# Comparing antibody variants against the YcgL domain protein Kalk_20495

Target, the YcgL domain-containing protein Kalk_20495 from Gammaproteobacteria: MTDQKIMCSVYRSPKKDGMYIYVPKQEPFENVPETLMQTFGTPGHVMDLLLTADRTLARVDVKQVMSGIQNNGYYLQMPPHETQF

Starting antibody Fv: VH: EVQLVESGGGLVQPGGSLRLSCAASGFTFSDYSMNWVRQAPGKGLEWVGEIGYGVSPSTTHYAESVKGRFTISRDDSKNSLYLQMNSLKTEDTAVYYCARKNSIVGEDDDSLGGFDPWGQGTTVTVSS VL: DIVMTQTPLSLSVTPGQPASISCKSSQSLLDLLAKNILNWVLQKPGQSPQRLIYEASKRASGVPDRFSGSGSGTDFTLKISRVEAEDVGVYYCMQLGLTFTFGQGTKLEIK

Predicted structure:
């Protein structure tokens, strides 16, 4: 787990500024619930990103993102100052 | 070595249609999002739209000024990007560029950096 | 949308003198990686645009070190320490995001 690397793709929501979803690069939306995708809207590709345990992300711990992808198939990052969707 | 070449521009009347092509070489086309940017005569750069990669169907996004009239597509087997322009207006007159989005971030990779390369452009003139 | 505002819109510079171009964004450009998603693009006369600066301060390959970018968040600056004749053209700042936005452009001329 400590040396794990995950190649992910990051997408931005066109409907909600500051909302992002991290997904596996391969089959990126396979495990994302349809209701979430309806709220999220058509995803806009931001970057492909190699996740490692020592990578710094601006607003979230990379290990939380890696765990979300591994356990649920995605990680949803909410906009700043928004605790509930 | 890494090249993008646009083609298909020309003179068309308002309400007409044109299809632009962008031929890519020197890189793995299927690994990159691709963009169209236009520049009206004497004006600045305006983003037209983007097509993603890695999913089927490919995701697309458009500037509000072209939504519903323009369609971006790609054929990865031909290393080609397309822009189908319908219901053309005189304000669509511009040089149209294709551009590769550099958005891959690895361990020591510094390739994240906007659009590089840009094509040479193809001119669309919409006039009565 | 993020609005990008450049100043000045036109700049006439004696060769060998410095030039400075400001770009301000309506929202912070610090991205998910705590990096500024601000690019500078140069369009020389009769040519297509070309990347000059990325991540606010990193020079693209082949760009002379007389070009430097700085700033963070919403305020960014492109500086040319000694303007040369080959530097003429229009400089655009642009943000890298869902909807790409360009500044209005700054035309650099030699006087």
């Amino acid at each position: 787990m400590t040396d794990q690397k995950i190649m992910c793709s990051v997408y931005r929501s066109p409907k909600k500024d500051g909302m992002y979803i991290y997904v596996p690069k391969q089959e990126p939306f396979e495990n994302v619930p349809e209701t979430l995708m309806q709220t999220f809207g058509t995803p806009g590709h931001v970057m492909d990103l190699l996740l490692t345990a020592d990578r710094t992300l601006a607003r979230v711990d990379v290990k939380q993102v890696m765990s979300g992808i591994q356990n649920n198939g995605y990680y949803l990052q909410m906009p700043p100052h928004e605790t509930q969707f | 070595e890494v090249q993008l070449v646009e083609s298909g521009g020309g003179l068309v009347q308002p309400g007409g249609s044109l299809r632009l092509s962008c031929a890519a070489s020197g890189f793995t086309f299927s690994d990159y999002s691709m963009n169209w940017v236009r520049q009206a005569p004497g004006k600045g750069l305006e983003w037209v739209g983007e097509i993603g990669y890695g999913v089927s169907p490919s995701t697309t996004h458009y500037a509000e000024s072209v939504k519903g009239r323009f369609t971006i597509s790609r054929d990865d087997s031909k290393n080609s990007l397309y822009l189908q322009m319908n219901s053309l207006k005189t304000e669509d007159t511009a040089v149209y560029y294709c551009a590769r989005k550099n958005s891959i971030v690895g361990e020591d990779d510094d390739s994240l950096g906007g659009f590089d390369p840009w094509g040479q452009g193809t001119t669309v003139t919409v006039s009565s | 949308d993020i609005v990008m505002t450049q100043t000045p819109l036109s700049l006439s510079v004696t060769p060998g003198q410095p030039a400075s171009i400001s770009c301000k964004s309506s929202q912070s450009l610090l991205d998910l990686l705590a990096k500024n998603i601000l690019n500078w693009v140069l369009q020389k006369p009769g040519q297509s645009p070309q990347r000059l600066i990325y991540e606010a301060s990193k020079r693209a390959s082949g760009v002379p070190d007389r070009f430097s970018g700085s700033g963070s968040g919403t305020d960014f600056t492109l500086k040319i320490s000694r303007v040369e004749a080959e530097d003429v053209g229009v400089y655009y700042c642009m943000q890298l995001g869902l909807t790409f936005t360009f500044g209005q452009g700054t035309k650099l001329e030699i006087k």

The site centres on the target strand running from Gly44 to Leu50. Heavy CDR-H3 pairs with this strand through backbone hydrogen bonds, CDR-H2 lies against target His45 and Asp48, and light CDR-L1 covers a mostly nonpolar patch made of target Val10, Tyr20, Met47, Leu49 and Ala58.

All complexes here are computed models, so the structures and the binding outcomes are predictions rather than measurements. Each trial makes substitutions in the incumbent, the best design so far, and is compared with it. Binder residues are marked heavy or light, and numbering is sequential along each chain.

## Trial 1

What is the effect of heavy Y53N with light L32Y+L98V?

Prediction: This set is expected to reduce affinity sharply, and the starting design remains the incumbent.

Heavy Tyr53 lies against target His45 and hydrogen-bonds to Asp48, light Leu32 meets target Val10 and Tyr20, and light Leu98 meets target Arg12, Pro14 and Gly44. Two of these side chains shrink and one grows, which could disturb the fit, but the variant cannot be placed reliably.

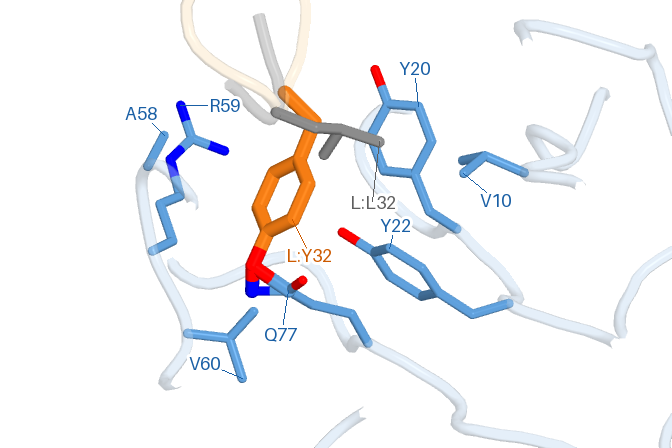
Light L32Y is shown near target Val10, Tyr20 and Ala58, with the old side chain gray, the new one orange and target residues blue. Throughout, dashed lines are the polar contacts of just the one model drawn; some don't hold up in repeat predictions, and the text doesn't count them.

## Trial 2

How does heavy G106P fare alongside light L33I?

Prediction: The pair is expected to reduce affinity and is set aside.

The backbone of heavy Gly106 hydrogen-bonds to target Arg55, while light Leu33 rests on target Met47 and Leu49. Proline restricts backbone shape, and isoleucine moves a branch closer to the main chain. With no dependable model of the new contacts, either could be responsible.

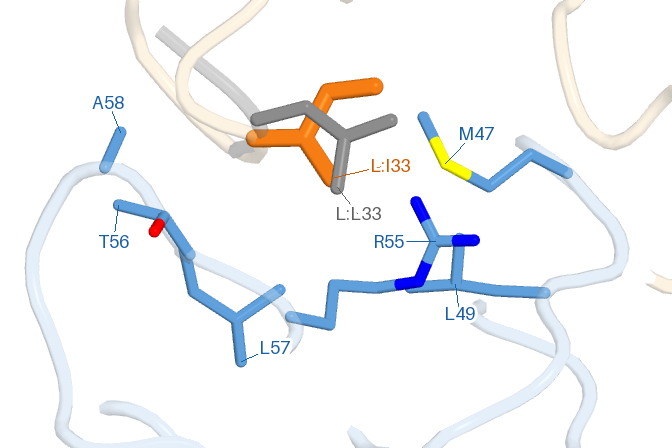
Light L33I appears with target Met47, Leu49 and Leu57.

## Trial 3

What follows from heavy G54W+E107Q?

Prediction: A large reduction in affinity is expected, so the incumbent stays.

Heavy Gly54 only grazes target Pro28, and heavy Glu107 forms a salt bridge with target Lys5 while touching Leu50. Glutamine gives up the charge needed for that bridge, and tryptophan may strain CDR-H2. Both explanations are inferences, since the variant's placement is uncertain.

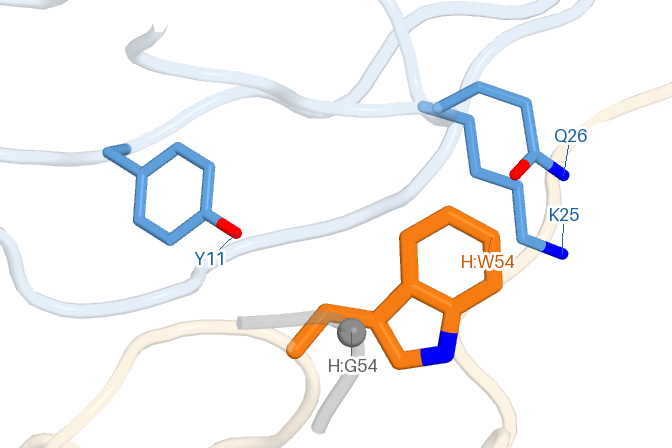
Heavy G54W is drawn with target Tyr11, Lys25 and Gln26.

## Trial 4

What happens with heavy I104G and light L32F?

Prediction: These substitutions are expected to reduce affinity, and neither is kept.

Glycine removes the side chain that heavy Ile104 lays against target Asp48 and may loosen CDR-H3. At light position 32, a rigid ring may suit target Val10 and Tyr20 less well than leucine. The modelled complex is too doubtful to separate these possibilities.

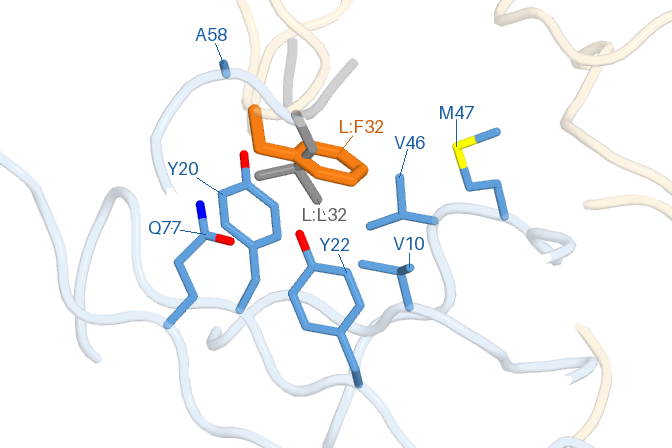
Light L32F is shown among target Val10, Tyr20 and Met47.

## Trial 5

How does heavy S103A with light A34G compare?

Prediction: The pair is expected to enhance affinity, and this variant becomes the incumbent.

Like the serine before it, heavy Ala103 touches target Met47 and shares a backbone hydrogen bond with target Asp48. Its methyl group may better suit the nonpolar methionine. Light Gly34 only brushes target Ala58, where alanine made firmer contact. These contacts do not clearly explain the gain, and neither substitution can be credited alone.

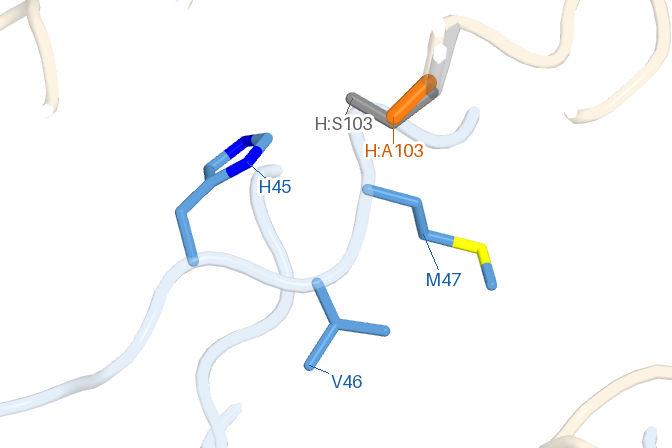
Heavy S103A is drawn beside target His45, Val46 and Met47.

## Trial 6

What does heavy D31Q+K101L do?

Prediction: Affinity is expected to fall steeply, and the incumbent is unchanged.

Heavy Lys101 donates a hydrogen bond to the backbone of target His45, something a leucine side chain cannot do. Heavy Asp31 has only glancing contact with target Lys25 and Asp48. Losing the lysine therefore seems the likelier cause, although no trustworthy structure of the variant confirms it.

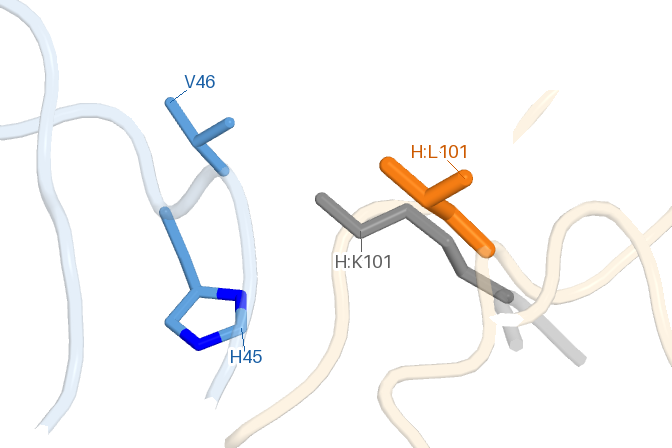
Heavy K101L appears with target His45 and Val46.

## Trial 7

How does light Q27H+L33H affect binding?

Prediction: It is expected to reduce affinity greatly and is not carried forward.

Light Gln27 has no consistent contact with the target, whereas light Leu33 sits on target Met47 and Leu49. A polar histidine ring plausibly suits that hydrophobic surface poorly, though the new arrangement is unresolved.

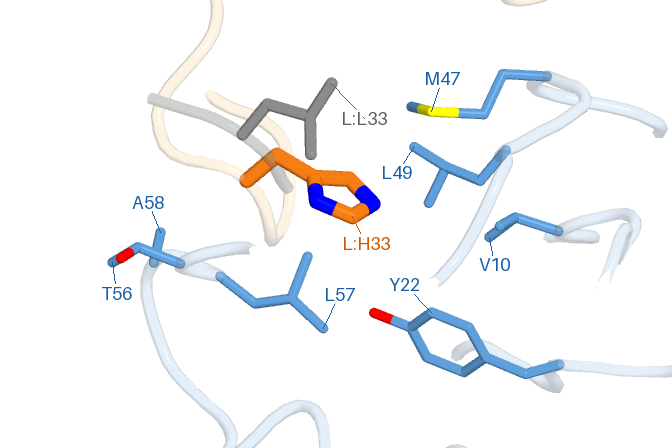
Light L33H is shown with target Tyr22, Met47 and Leu49.

## Trial 8

What comes of heavy A103S+G106D?

Prediction: Affinity is expected to stay about the same, so the incumbent is retained.

Heavy Ser103 keeps the backbone bond to target Asp48 but loses contact with target Met47. Heavy Asp106 leans on target Leu50, replacing glycine's backbone bond to target Arg55. Elsewhere, light Leu98 loses contact with target Pro14. These changes may offset one another or may each matter little.

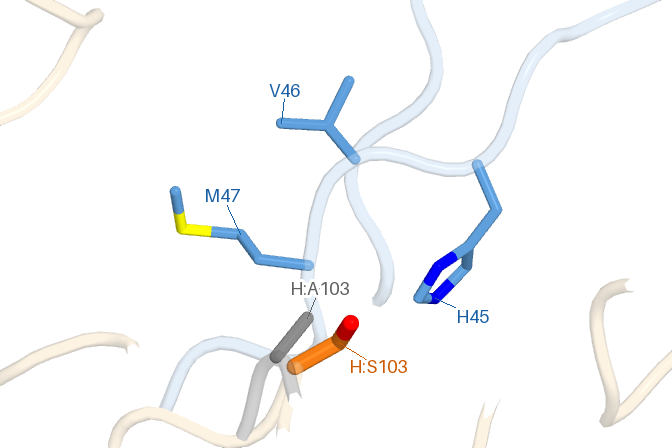
Heavy A103S is drawn next to target His45, Val46 and Met47.

## Trial 9

What if heavy A103Y is combined with light L32T?

Prediction: The combination is expected to reduce affinity markedly and is dropped.

Heavy Ala103 sits close to target Met47 and pairs with the backbone of target Asp48, so tyrosine could push the chains apart. Threonine offers target Val10 and Tyr20 less nonpolar surface than light Leu32 does. Neither idea can be checked, because the variant has no well-defined position on the target.

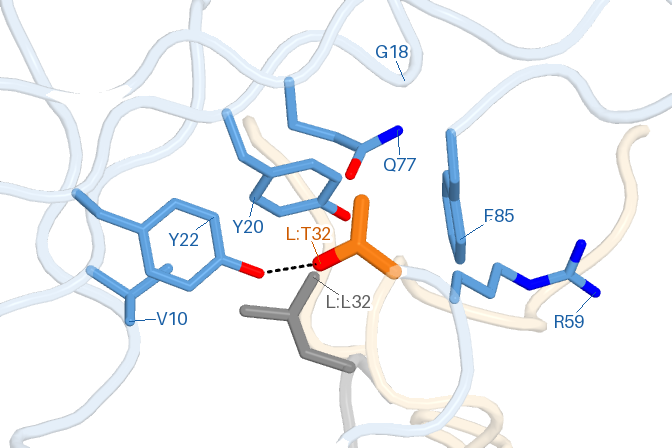
Light L32T appears among target Val10, Tyr20 and Tyr22.

## Trial 10

How does the design respond to heavy K101F with light D31N?

Prediction: Much lower affinity is expected, leaving the incumbent in place.

Phenylalanine, like leucine in trial 6, cannot replace the hydrogen bond from heavy Lys101 to the target His45 backbone. Light Asp31 only skims target Met47 and Ala58, and asparagine is similar in size. Suspicion again falls on the lysine substitution, though the new contacts are uncertain.

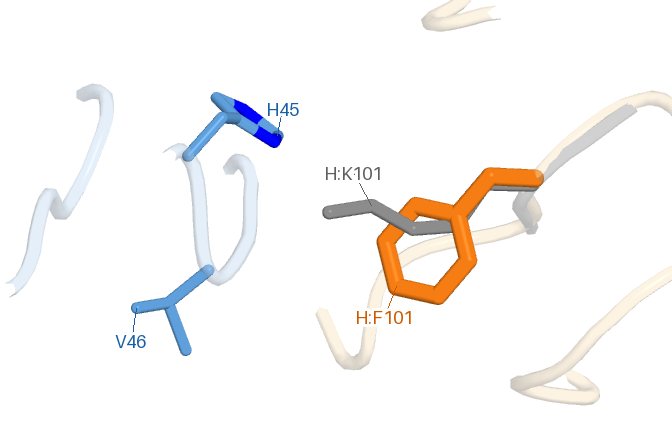
Heavy K101F is laid onto the incumbent's pose beside target His45 and Val46.

## Trial 11

What results from heavy E50L+Y53N+V105F?

Prediction: Together they are expected to reduce affinity severely, and none is kept.

Heavy Glu50 lightly touches target His45, and heavy Tyr53 hydrogen-bonds to target His45 and Asp48. Heavy Val105 pairs its backbone with target Asp48 and Leu50 while resting on Leu49. Asparagine may be too short to replace tyrosine, and phenylalanine may crowd the strand pairing, but no reliable binding mode emerges to assign the blame.

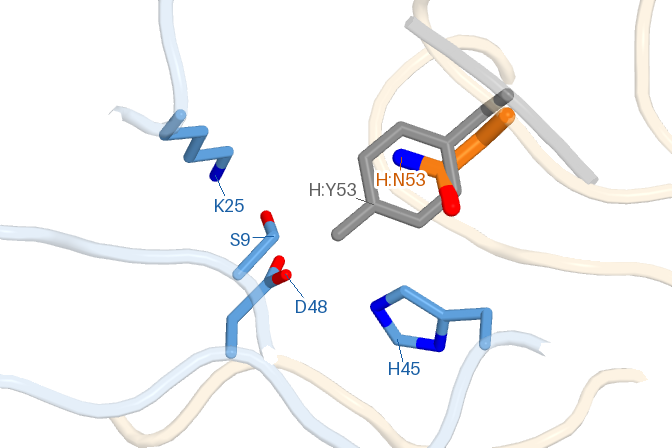
Heavy Y53N is overlaid on the incumbent's pose near target Lys25, His45 and Asp48.

## Trial 12

Where does heavy G54D+T59R with light L33F rank?

Prediction: A major reduction in affinity is expected, and the incumbent holds.

Heavy Gly54 skirts target Pro28, heavy Thr59 contacts target Thr42, and light Leu33 covers target Met47 and Leu49. Every replacement is larger and two add charge, so crowding or poorly placed charges are possible. The model leaves their contacts undetermined.

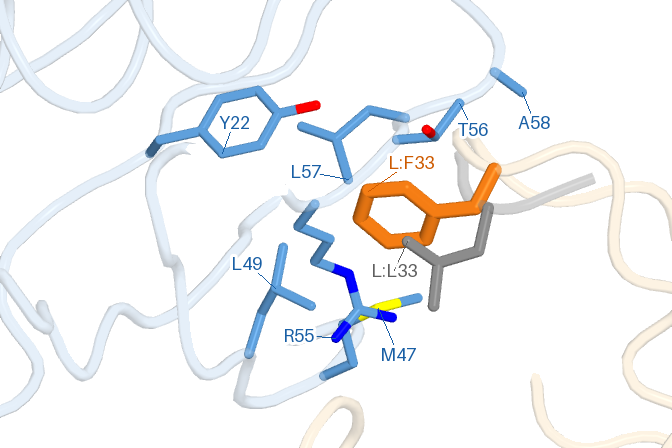
Light L33F is shown with target Met47, Leu49 and Ala58.

## Trial 13

What changes with heavy L112W and light Q27N+L32W?

Prediction: This variant is expected to reduce affinity substantially and is passed over.

Heavy Leu112 rests on target Met47, and light Leu32 fits against target Val10 and Tyr20 while bonding to the target Ala58 backbone. Light Gln27 makes no lasting contact. Either tryptophan could overfill a space that accommodates leucine, although the variant yields no convincing complex to inspect.

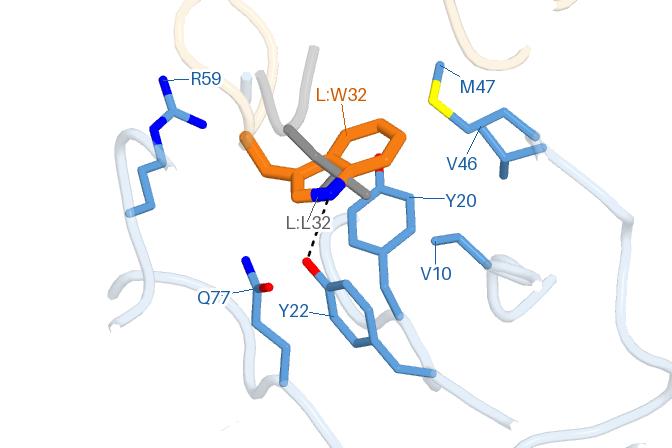
Light L32W is drawn among target Val10, Tyr20 and Met47.

## Trial 14

What is the outcome of heavy S33N+G52D?

Prediction: The pair is expected to enhance affinity greatly, and both substitutions enter the incumbent.

Heavy Asn33 settles against target His45, which serine scarcely reached. Heavy Asp52 also contacts that histidine and hydrogen-bonds to its backbone, where glycine had no stable contact. Nearby, heavy Tyr53 loses its hydrogen bond to target His45 but gains packing against target Asp48, and heavy Val55 leaves target Pro28 and Phe29. A closer polar fit around target His45 probably outweighs those losses, though each substitution's share is unknown.

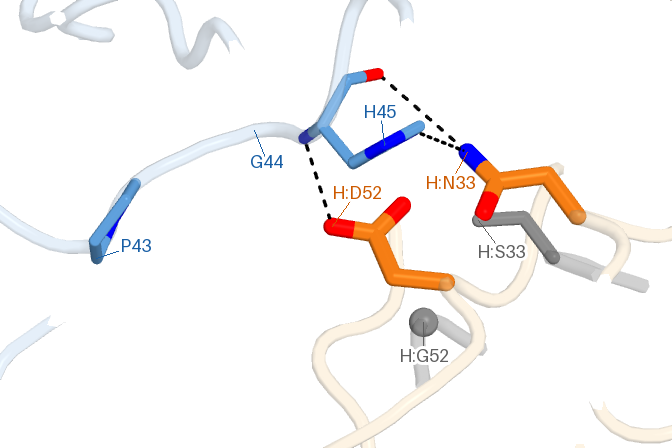
Heavy S33N+G52D appears with target Pro43, Gly44 and His45.

## Trial 15

How does heavy T59S perform with light L33I?

Prediction: Little change in affinity is expected, and the incumbent stays.

Heavy Ser59 hydrogen-bonds to the backbone of target Pro43, replacing threonine's contact with target Thr42. Light Ile33 keeps contact with target Leu49 but loses Met47, while heavy Val55 regains target Phe29. Isoleucine seems tolerable here, which points toward heavy G106P as the problem in trial 2, although the surrounding design differs.

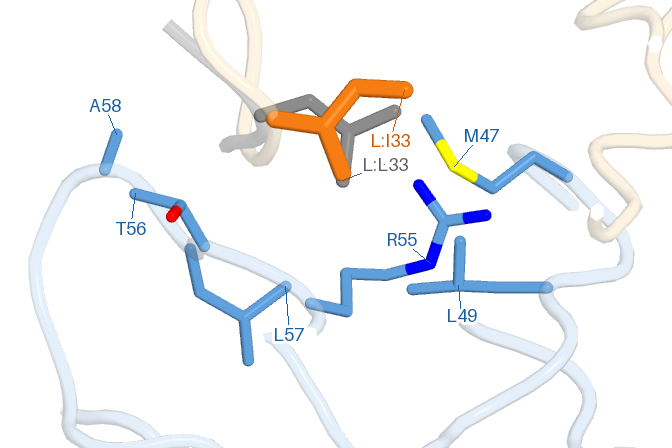
Light L33I is shown beside target Met47, Leu49 and Thr56.

## Trial 16

What effect does heavy A103K+L112I have?

Prediction: It is expected to reduce affinity strongly and is not adopted.

Heavy Ile112 still contacts target Met47, as leucine did. Heavy Lys103, however, loses alanine's contact with target Met47 and its backbone bond to target Asp48, which it now hardly reaches. Heavy Val105 also loses its backbone bonds to target Asp48 and Leu50, and heavy Tyr53 its packing against target Asp48. The long lysine probably disrupts the strand pairing, despite the nearby opposite charge.

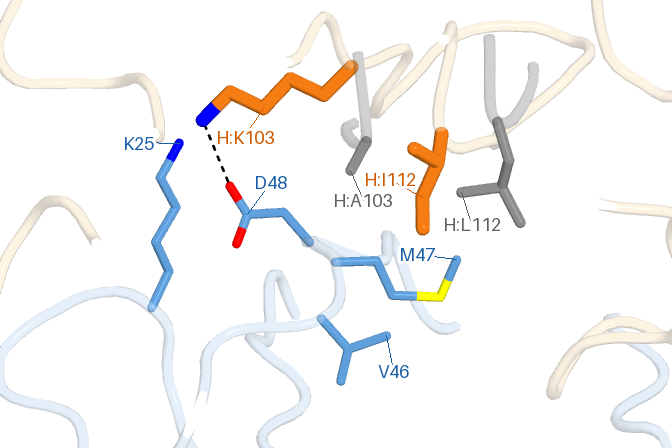
Heavy A103K+L112I is drawn with target Val46, Met47 and Asp48.

## Trial 17

How does heavy E107D fare with light D31N+G97F?

Prediction: Enhanced affinity is expected, and this variant becomes the incumbent.

Heavy Asp107 preserves glutamate's salt bridge to target Lys5 and adds contact with target Leu50, so the shorter acid may fit more snugly. Light Asn31 still brushes target Ala58 but no longer Met47. Light Phe97 grazes target Tyr20, whereas glycine grazed target Arg12. The light contacts are faint, but the gain cannot be assigned to any single substitution.

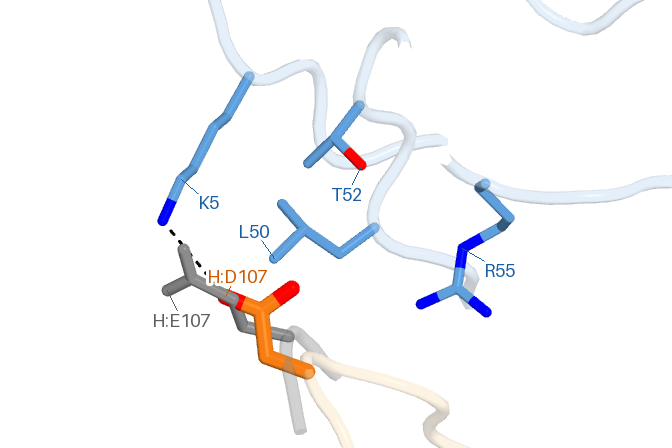
Heavy E107D appears with target Lys5, Leu50 and Arg55.

## The best design

The top-ranked variant carries heavy S33N+G52D+S103A+E107D and light D31N+A34G+G97F. Its predicted affinity is far higher than that of the starting design, and its interface is modelled with confidence.

Final sequence: VH: EVQLVESGGGLVQPGGSLRLSCAASGFTFSDYNMNWVRQAPGKGLEWVGEIDYGVSPSTTHYAESVKGRFTISRDDSKNSLYLQMNSLKTEDTAVYYCARKNAIVGDDDDSLGGFDPWGQGTTVTVSS VL: DIVMTQTPLSLSVTPGQPASISCKSSQSLLNLLGKNILNWVLQKPGQSPQRLIYEASKRASGVPDRFSGSGSGTDFTLKISRVEAEDVGVYYCMQLFLTFTFGQGTKLEIK

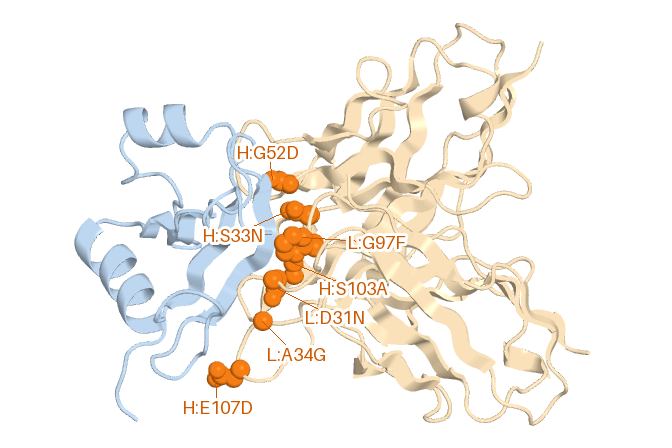
The whole final complex shows the target in pale blue and the binder in pale orange, with side chains that differ from the start as orange spheres.

## What this target wants from a binder

The predictions favor backbone pairing of heavy Ala103 and Val105 with the target strand at Asp48 and Leu50. Heavy position 103 appears to need a small side chain, alanine or serine, since variants with tyrosine or lysine there rank far lower. An acid at heavy position 107 maintains the salt bridge to target Lys5.

Around target His45, the models favor polar side chains that can pack or hydrogen-bond: heavy Asn33 and Asp52 together, with heavy Tyr53 and Lys101 retained. Against target Tyr20, Met47 and Leu49, they favor medium-sized aliphatic residues, namely light Leu32, light Leu33 and heavy Leu112, with isoleucine apparently tolerated at light position 33.

They disfavor aromatic or polar replacements at light positions 32 and 33, hydrophobic replacements for heavy Lys101, asparagine at heavy position 53, and tryptophan or aspartate in place of heavy Gly54. Because every trial combines substitutions, these preferences are inferences from the series as a whole.